# Side-chain replacements in a nanobody against a 4a-hydroxytetrahydrobiopterin dehydratase

Target, a 4a-hydroxytetrahydrobiopterin dehydratase from Bacillales: MNTLEQQLQKLDGWERHQEQISKTFGFDAYLTGILFVERLAAFAEAVQHHPQITIDHTNVTIVWTTVDEGKLTDKDIHGAHAADNLYQANGQ

Starting nanobody (VHH): QLQLVESGGGLVQAGGSLRLSCTASGSAVFMGWFRQGPGKEREFVAYILVNGEITYYADSVKGRFTISRDNAKNTLYLQMNSLKSEDTAVYYCAALTIPGEPPFVWGKGTRVTVSS

Predicted structure:
Amino acid sequence: MNTLEQQLQKLDGWERHQEQISKTFGFDAYLTGILFVERLAAFAEAVQHHPQITIDHTNVTIVWTTVDEGKLTDKDIHGAHAADNLYQANGQ
Amino acid sequence: QLQLVESGGGLVQAGGSLRLSCTASGSAVFMGWFRQGPGKEREFVAYILVNGEITYYADSVKGRFTISRDNAKNTLYLQMNSLKSEDTAVYYCAALTIPGEPPFVWGKGTRVTVSS
Repeated sequence: MNTLEQQLQKLDGWERHQEQISKTFGFDAYLTGILFVERLAAFAEAVQHHPQITIDHTNVTIVWTTVDEGKLTDKDIHGAHAADNLYQANGQ
Repeated sequence: QLQLVESGGGLVQAGGSLRLSCTASGSAVFMGWFRQGPGKEREFVAYILVNGEITYYADSVKGRFTISRDNAKNTLYLQMNSLKSEDTAVYYCAALTIPGEPPFVWGKGTRVTVSS
């Protein structure tokens, strides 16, 4: 693993727009989406790197970027993996 | 309730090595290590995502610390090599819980003292 671009290509379902990556997660119920957000927020606070979170009914959109560097960093890649991992766990 | 019990802390000389363990009483989605040094706020050290065994490290410990997990024993490890005096802290295990419980559960910590 040597470049940010190669790391991005290993992500599934994340879209890049300039220096941001985003993904929309769908849920069967509104409250299931809220529980996902609660878990992701707890992770983000623990590692001190926070995403933009938008909740629209049963769809949750997560946007990662590294604001203080004005670009994508490995923290954003790891945040994307964390969101995907939490989504899979909530489906079980 | 999920419970986390850390062990393996102690006094070690700079340049030395130590391995911390954290045994969980049940399943967790994510597990990690945090630490709080004298007069400092608690800070992230390393985590592992259970699915896919994805690991992430704080910059201050990259290349020196290794996080790993034994799923059969519900045990998280932190191998700490090339220890520095700045690594002196109480090390806490943490985990994300299932819905209906507090989202983060913390262990009571294990003290690591690195002497020069």

Residues are numbered sequentially along each chain, not by an antibody scheme. Every structure and binding effect described here was computed, not measured.

The site lay on helices of the target, where the nonpolar A42, F43, A46, V47, A82, L86 and A89 were accompanied by the polar or charged E38, R39, D74, K75, H78, H81, N85 and N90. At the start, binder F30, F34, Y47 and F104 covered the patch around target F43 and A46. Binder L49, I54 and Y56 faced the target stretch from H78 to N85, and the binder's CDR3 loop gathered around target R39.

## The CDR3 loop and the contact with target H78

The first variant combined I98V, P99R and F104D, and predicted affinity fell. Previously, binder I98 had made a backbone hydrogen bond to target R39, P99 had rested on target L35, and F104 had covered target A42 and A46. The variant could not be placed reliably. Aspartate would be a poor partner for alanine methyl groups, but its effect was not isolated.

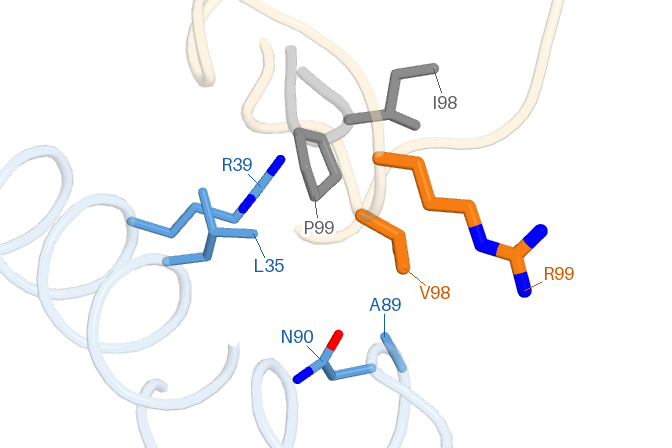
I98V and P99R near target L35, R39, A89 and N90, with old side chains in gray, new ones in orange and target residues in blue. Throughout, dashed lines are the polar contacts of just the one model drawn; the text counts only contacts that most of the models share.

Y56T with G100T was also predicted to weaken binding. Binder Y56 had lain against target H78, while G100 had only grazed target R39. With no dependable model of the new complex, the cause remained open.

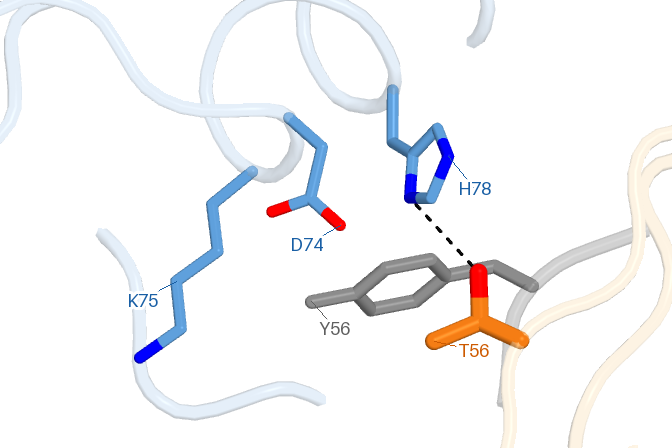
Y56T beside target D74, K75 and H78.

Pairing Y56T with E101Q left predicted affinity about the same, and the starting sequence remained the working design. Binder T56 kept the contact with target H78 and added a hydrogen bond to it, while Q101 made a backbone hydrogen bond to target R39. This suggested that G100T had caused the preceding loss, although E101Q could have masked a cost of Y56T.

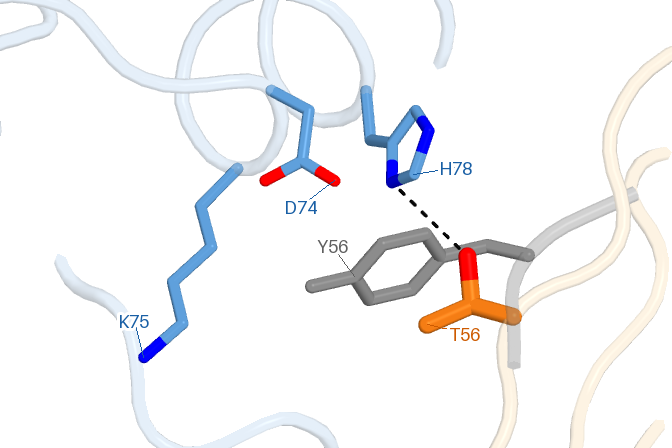
Y56T in this variant, with target D74, K75 and H78.

## The surface between target F43 and N85

With L49W and P99R, predicted affinity rose. Binder L49 had touched target H81, A82 and N85; the larger tryptophan gave up H81 but also reached target F43 and L86. Binder R99 lost proline's contact with target L35 and only brushed target R39. Elsewhere, binder I98 met target A89, G100 gained a backbone hydrogen bond and E101 a salt bridge to target R39, and N51 lost its backbone bond to target N85.

An indole ring spanning nonpolar residues of both helices was a plausible source of the gain, though the loop changes may have contributed. Both replacements entered the working design.

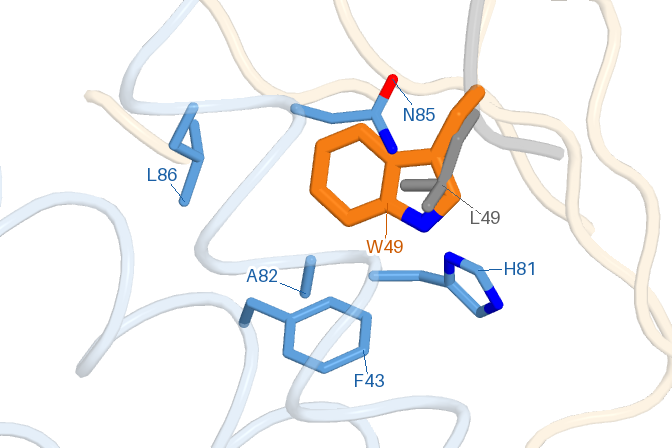
L49W among target F43, H81, A82, N85 and L86.

F30M and N51G made little difference to predicted binding and were not kept. Binder M30 lay on target F43 as phenylalanine had, suggesting that another nonpolar side chain could serve there. Binder G51 gave up only a marginal contact with target N85, and T97 gained a hydrogen bond to target R39.

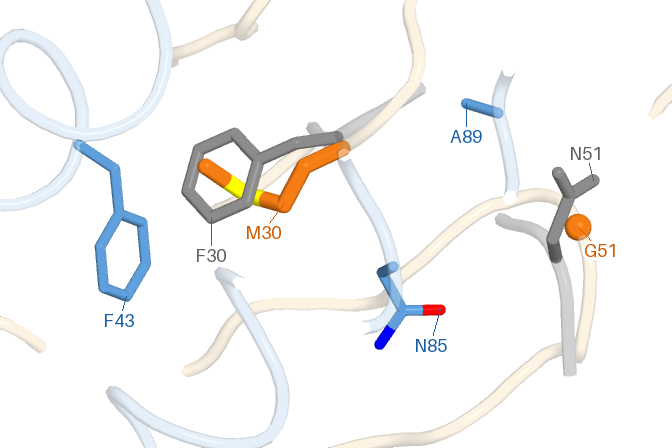
F30M and N51G with target F43, N85 and A89.

The variant carrying W49G, Y56T and P103D was expected to be a much weaker binder. No trustworthy arrangement emerged, so only the old contacts offered clues. Glycine removed the ring spanning target F43 and L86, threonine replaced a tyrosine hydrogen-bonded to target H81, and aspartate put a negative charge where proline had met target E38 and R39.

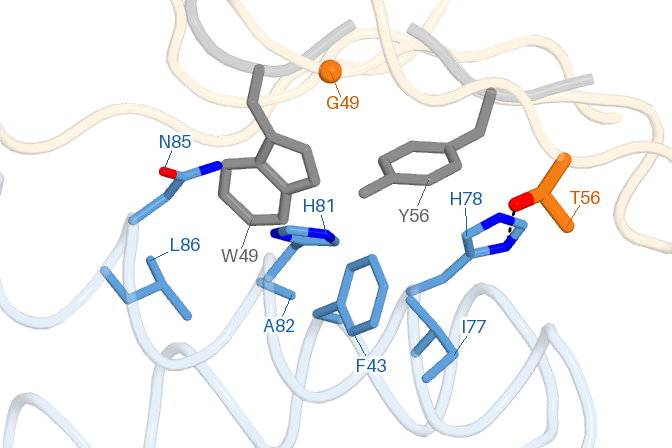
Y56T and W49G facing target F43, H78, H81, N85 and L86.

Y47L together with I98L lowered predicted affinity. Binder Y47 had covered target F43 and V47 and hydrogen-bonded to target H78, whereas leucine hardly reached that patch. Binder W49 also lost target L86. Binder L98 kept the contacts with target R39 and A89 and added N90, making position 47 the likelier source of the loss.

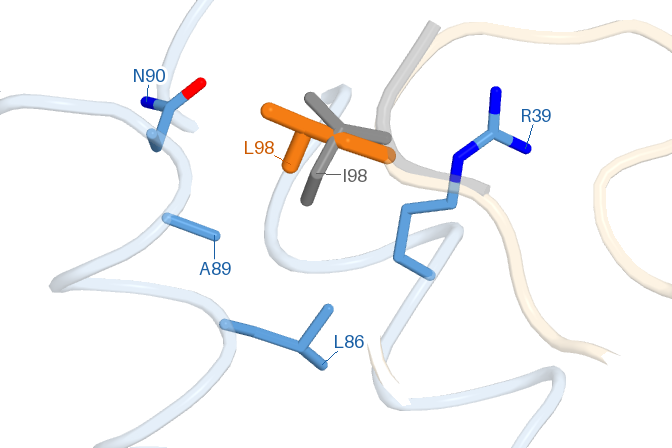
I98L near target R39, L86, A89 and N90.

Introducing W49L and R99G was predicted to weaken binding. Binder L49 touched target H81 and N85 but left F43, A82 and L86. Although binder G99 made a backbone hydrogen bond to target R39, E101 lost its salt bridge to that residue. The result was consistent with a preference for the larger ring at position 49.

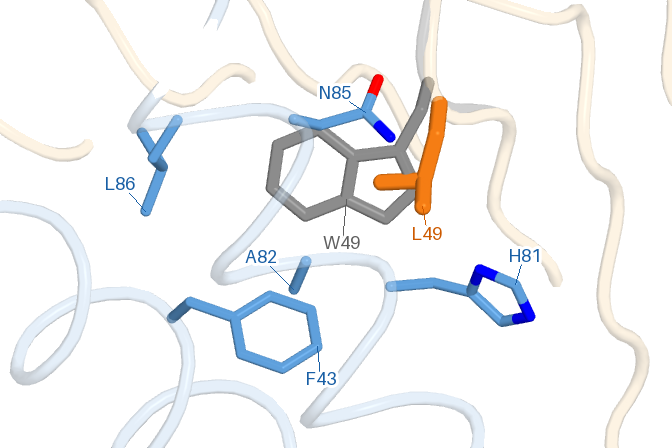
W49L among target F43, H81, A82, N85 and L86.

## Aromatic contacts around target A46 and H78

Y56R, P103I and F104R together made predicted affinity fall sharply. The binder's position was too uncertain to assign new contacts. Arginines had replaced the ring against target H78 and H81 and the ring over target A42 and A46, where a charge would probably be hard to bury.

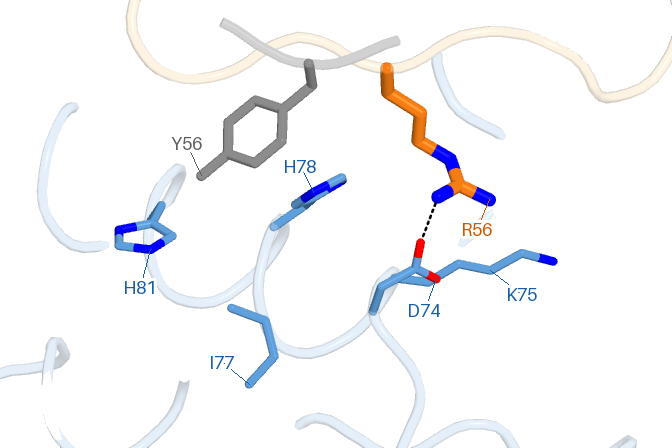
Y56R beside target D74, K75, I77, H78 and H81.

A28G with F104A was likewise expected to give a far weaker binder, and no reliable complex was obtained. Binder A28 had made no lasting target contact, so the loss of the F104 ring from target A42 and A46 was the more plausible cause. Such small target residues probably need a large partner to fill the space above them.

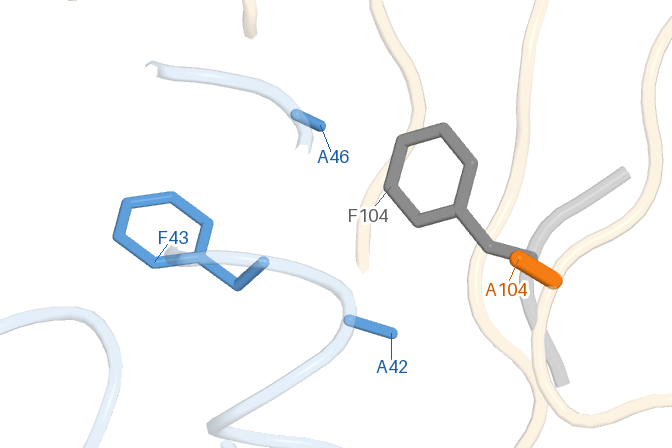
F104A opposite target A42, F43 and A46.

The combination of F30K, Y47S and G100D was predicted to weaken binding greatly. Binder F30 and Y47 had both rested on target F43, and G100 had made a backbone hydrogen bond to target R39. The new contacts could not be established, but lysine and serine would be poor substitutes for rings on a nonpolar surface.

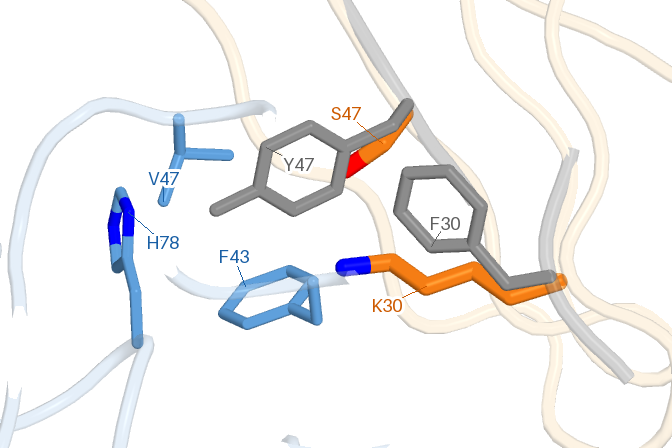
Y47S and F30K near target F43, V47 and H78, with the variant laid onto the earlier design's pose.

## The surroundings of target R39 and N85

When G52D, I98V and G100S were introduced, predicted affinity rose substantially. Binder D52 hydrogen-bonded to target N85, whose amide can donate to a carboxylate; glycine had made no stable contact. Binder V98 and S100 preserved the backbone bonds to target R39, and V98 still touched target A89. Binder F44 gained contact with target V47 and T97 a hydrogen bond to target R39, while Y47 lost its bond to target H78 and L96 left target L86.

The D52 bond was the most visible change at the replaced positions, but no replacement could be credited alone. All three were carried into the working design.

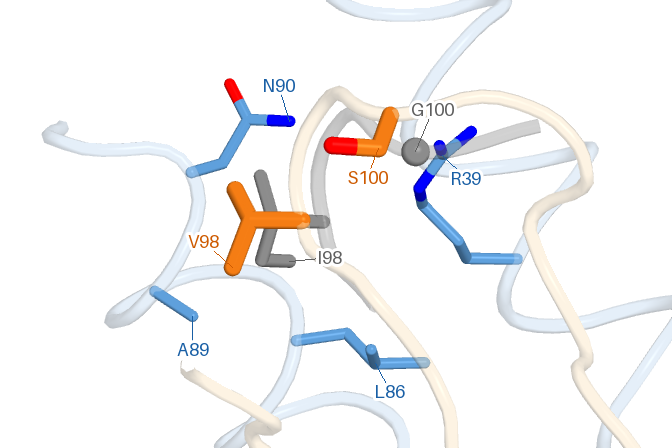
I98V and G100S near target R39, L86, A89 and N90.

S100G, E101K and F104D produced a steep fall in predicted affinity. Binder G100 lost the backbone bond to target R39, and K101 lost the salt bridge to it, although the charge reversal removed a like-charge approach to target E38. Binder D104 no longer held target A42 or A46, so both the polar and nonpolar contacts of the loop suffered.

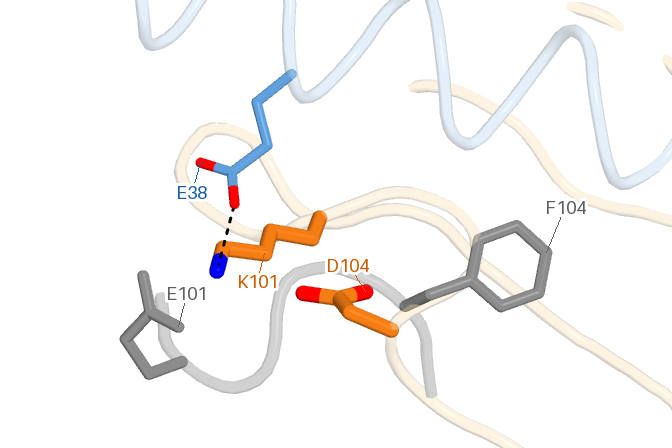
E101K and F104D with target E38, the old binder laid onto the new pose.

Reverting two positions, through W49L and S100G, was predicted to weaken binding markedly. Binder L49 regained target H81 but lost F43 and L86, whereas G100 retained the backbone bond to target R39. This again pointed to the tryptophan, without excluding a role for the serine.

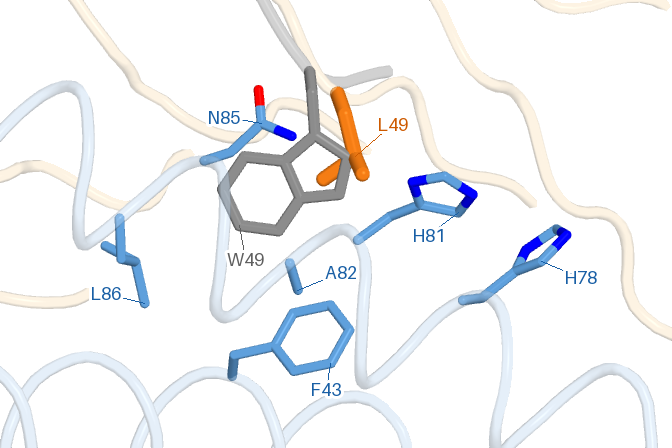
W49L with target F43, H78, H81, A82, N85 and L86.

A variant with I54T, Y56E and V98F was expected to be a weaker binder. Binder T54 lost target H81. Binder E56 hydrogen-bonded to target H78 but gave up tyrosine's packing and hydrogen bond with target D74, which a carboxylate would tend to repel. Binder F98 extended to target N90, apparently without making up the difference.

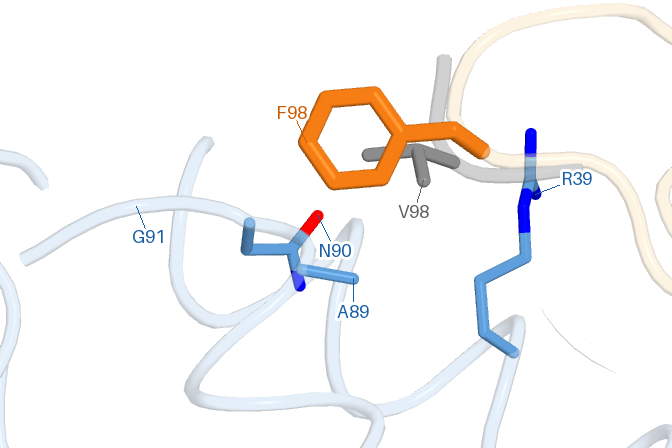
V98F near target R39, A89, N90 and G91.

## Target V47 and the acidic edges at E38 and D74

With Y47M and E101P, predicted affinity dropped far below that of the working design. Binder M47 touched target F43 and H78 but no longer V47, and P101 could not form the salt bridge to target R39. Binder F44 also left target V47, and W49 left target L86, suggesting a wider loosening.

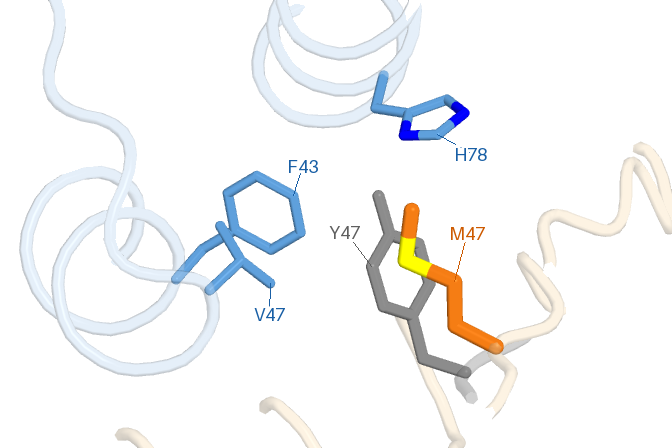
Y47M beside target F43, V47 and H78.

F30L, Y47F and Y56E were predicted to weaken binding severely. Binder L30 and F47 kept their nonpolar partners, but E56 lost target D74 and retained only H78. Binder D52 lost its bond to target N85, and W49 its contact with target L86. Repulsion from target D74 could explain part of the loss, as in the other Y56E variant.

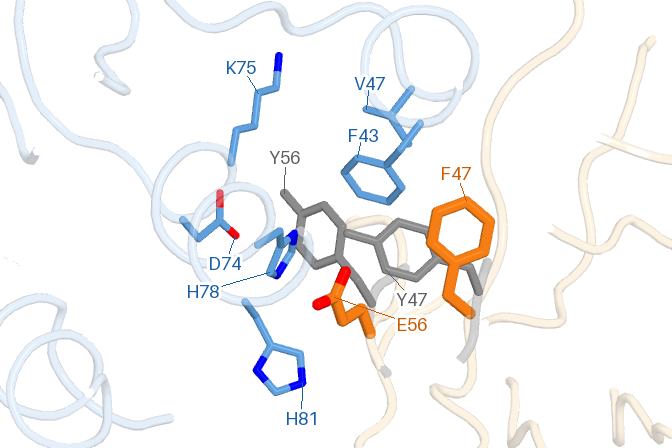
Y56E and Y47F with target F43, V47, D74, K75, H78 and H81.

Combining N51R, E101P and F104D was expected to yield a much weaker binder. Binder R51 lay against target Q88 and hydrogen-bonded to it, but neither P101 nor D104 stayed in touch with the target. The new peripheral bond seemed a poor exchange for the salt bridge to target R39 and the cover over target A42 and A46.

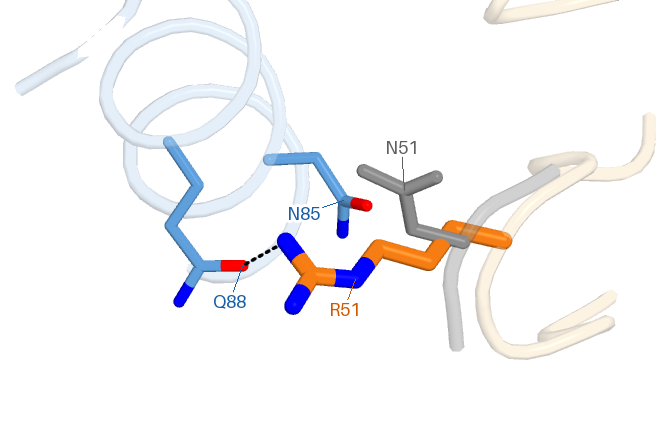
N51R near target N85 and Q88.

For Y47L with E101Y, predicted affinity fell by a wide margin. Binder L47 again scarcely reached target F43 and V47. Binder Y101 packed against target E38 and hydrogen-bonded to it, but the salt bridge to target R39 was gone, as was the bond from binder Y56 to target D74.

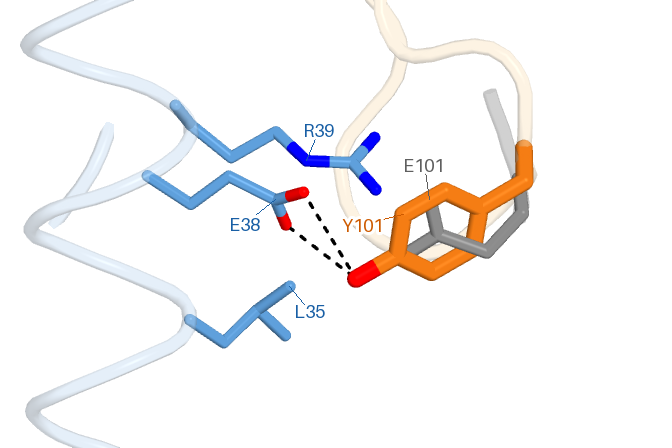
E101Y beside target L35, E38 and R39.

## The interface as a whole

The best design carried L49W, G52D, I98V, P99R and G100S. It was expected to be a far stronger binder than the starting nanobody, and its interface was modelled with confidence.

Final sequence: QLQLVESGGGLVQAGGSLRLSCTASGSAVFMGWFRQGPGKEREFVAYIWVNDEITYYADSVKGRFTISRDNAKNTLYLQMNSLKSEDTAVYYCAALTVRSEPPFVWGKGTRVTVSS

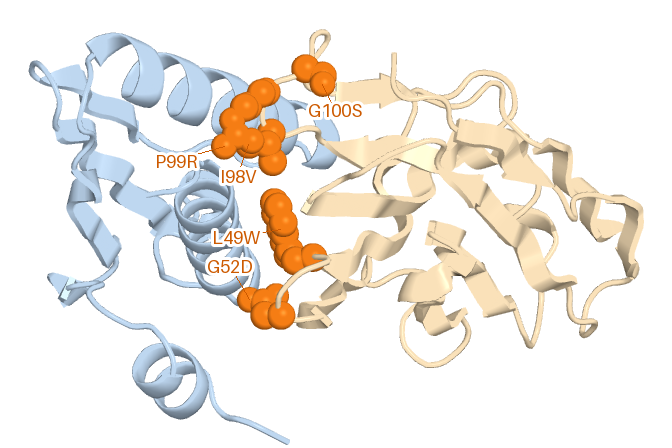
The final complex, with the target in pale blue, the binder in pale orange and side chains that differ from the start as orange spheres.

Because replacements were always made in groups, the preferences at single positions are inferences. The predictions favored large aromatic side chains over the target's nonpolar surface: binder W49 across target F43, A82, N85 and L86, Y47 on target F43 and V47, and F104 over target A42 and A46. Binder position 30 appeared to accept either phenylalanine or methionine against target F43.

Around that core, the predictions favored matched polar partners, with binder D52 at target N85 and Y56 at target D74 and H78. Target R39 was held by backbone hydrogen bonds involving binder T97, V98 and S100 and by a salt bridge from E101. Threonine at 56 and glutamine at 101 were tolerated together in the starting design.

The predictions disfavored variants that shrank binder position 49, removed the ring at 47, put a small or charged residue at 104, or placed glutamate at 56 near target D74. Extra contacts at the rim, with target E38, Q88 or N90, did not rescue predicted affinity when the central packing was disturbed.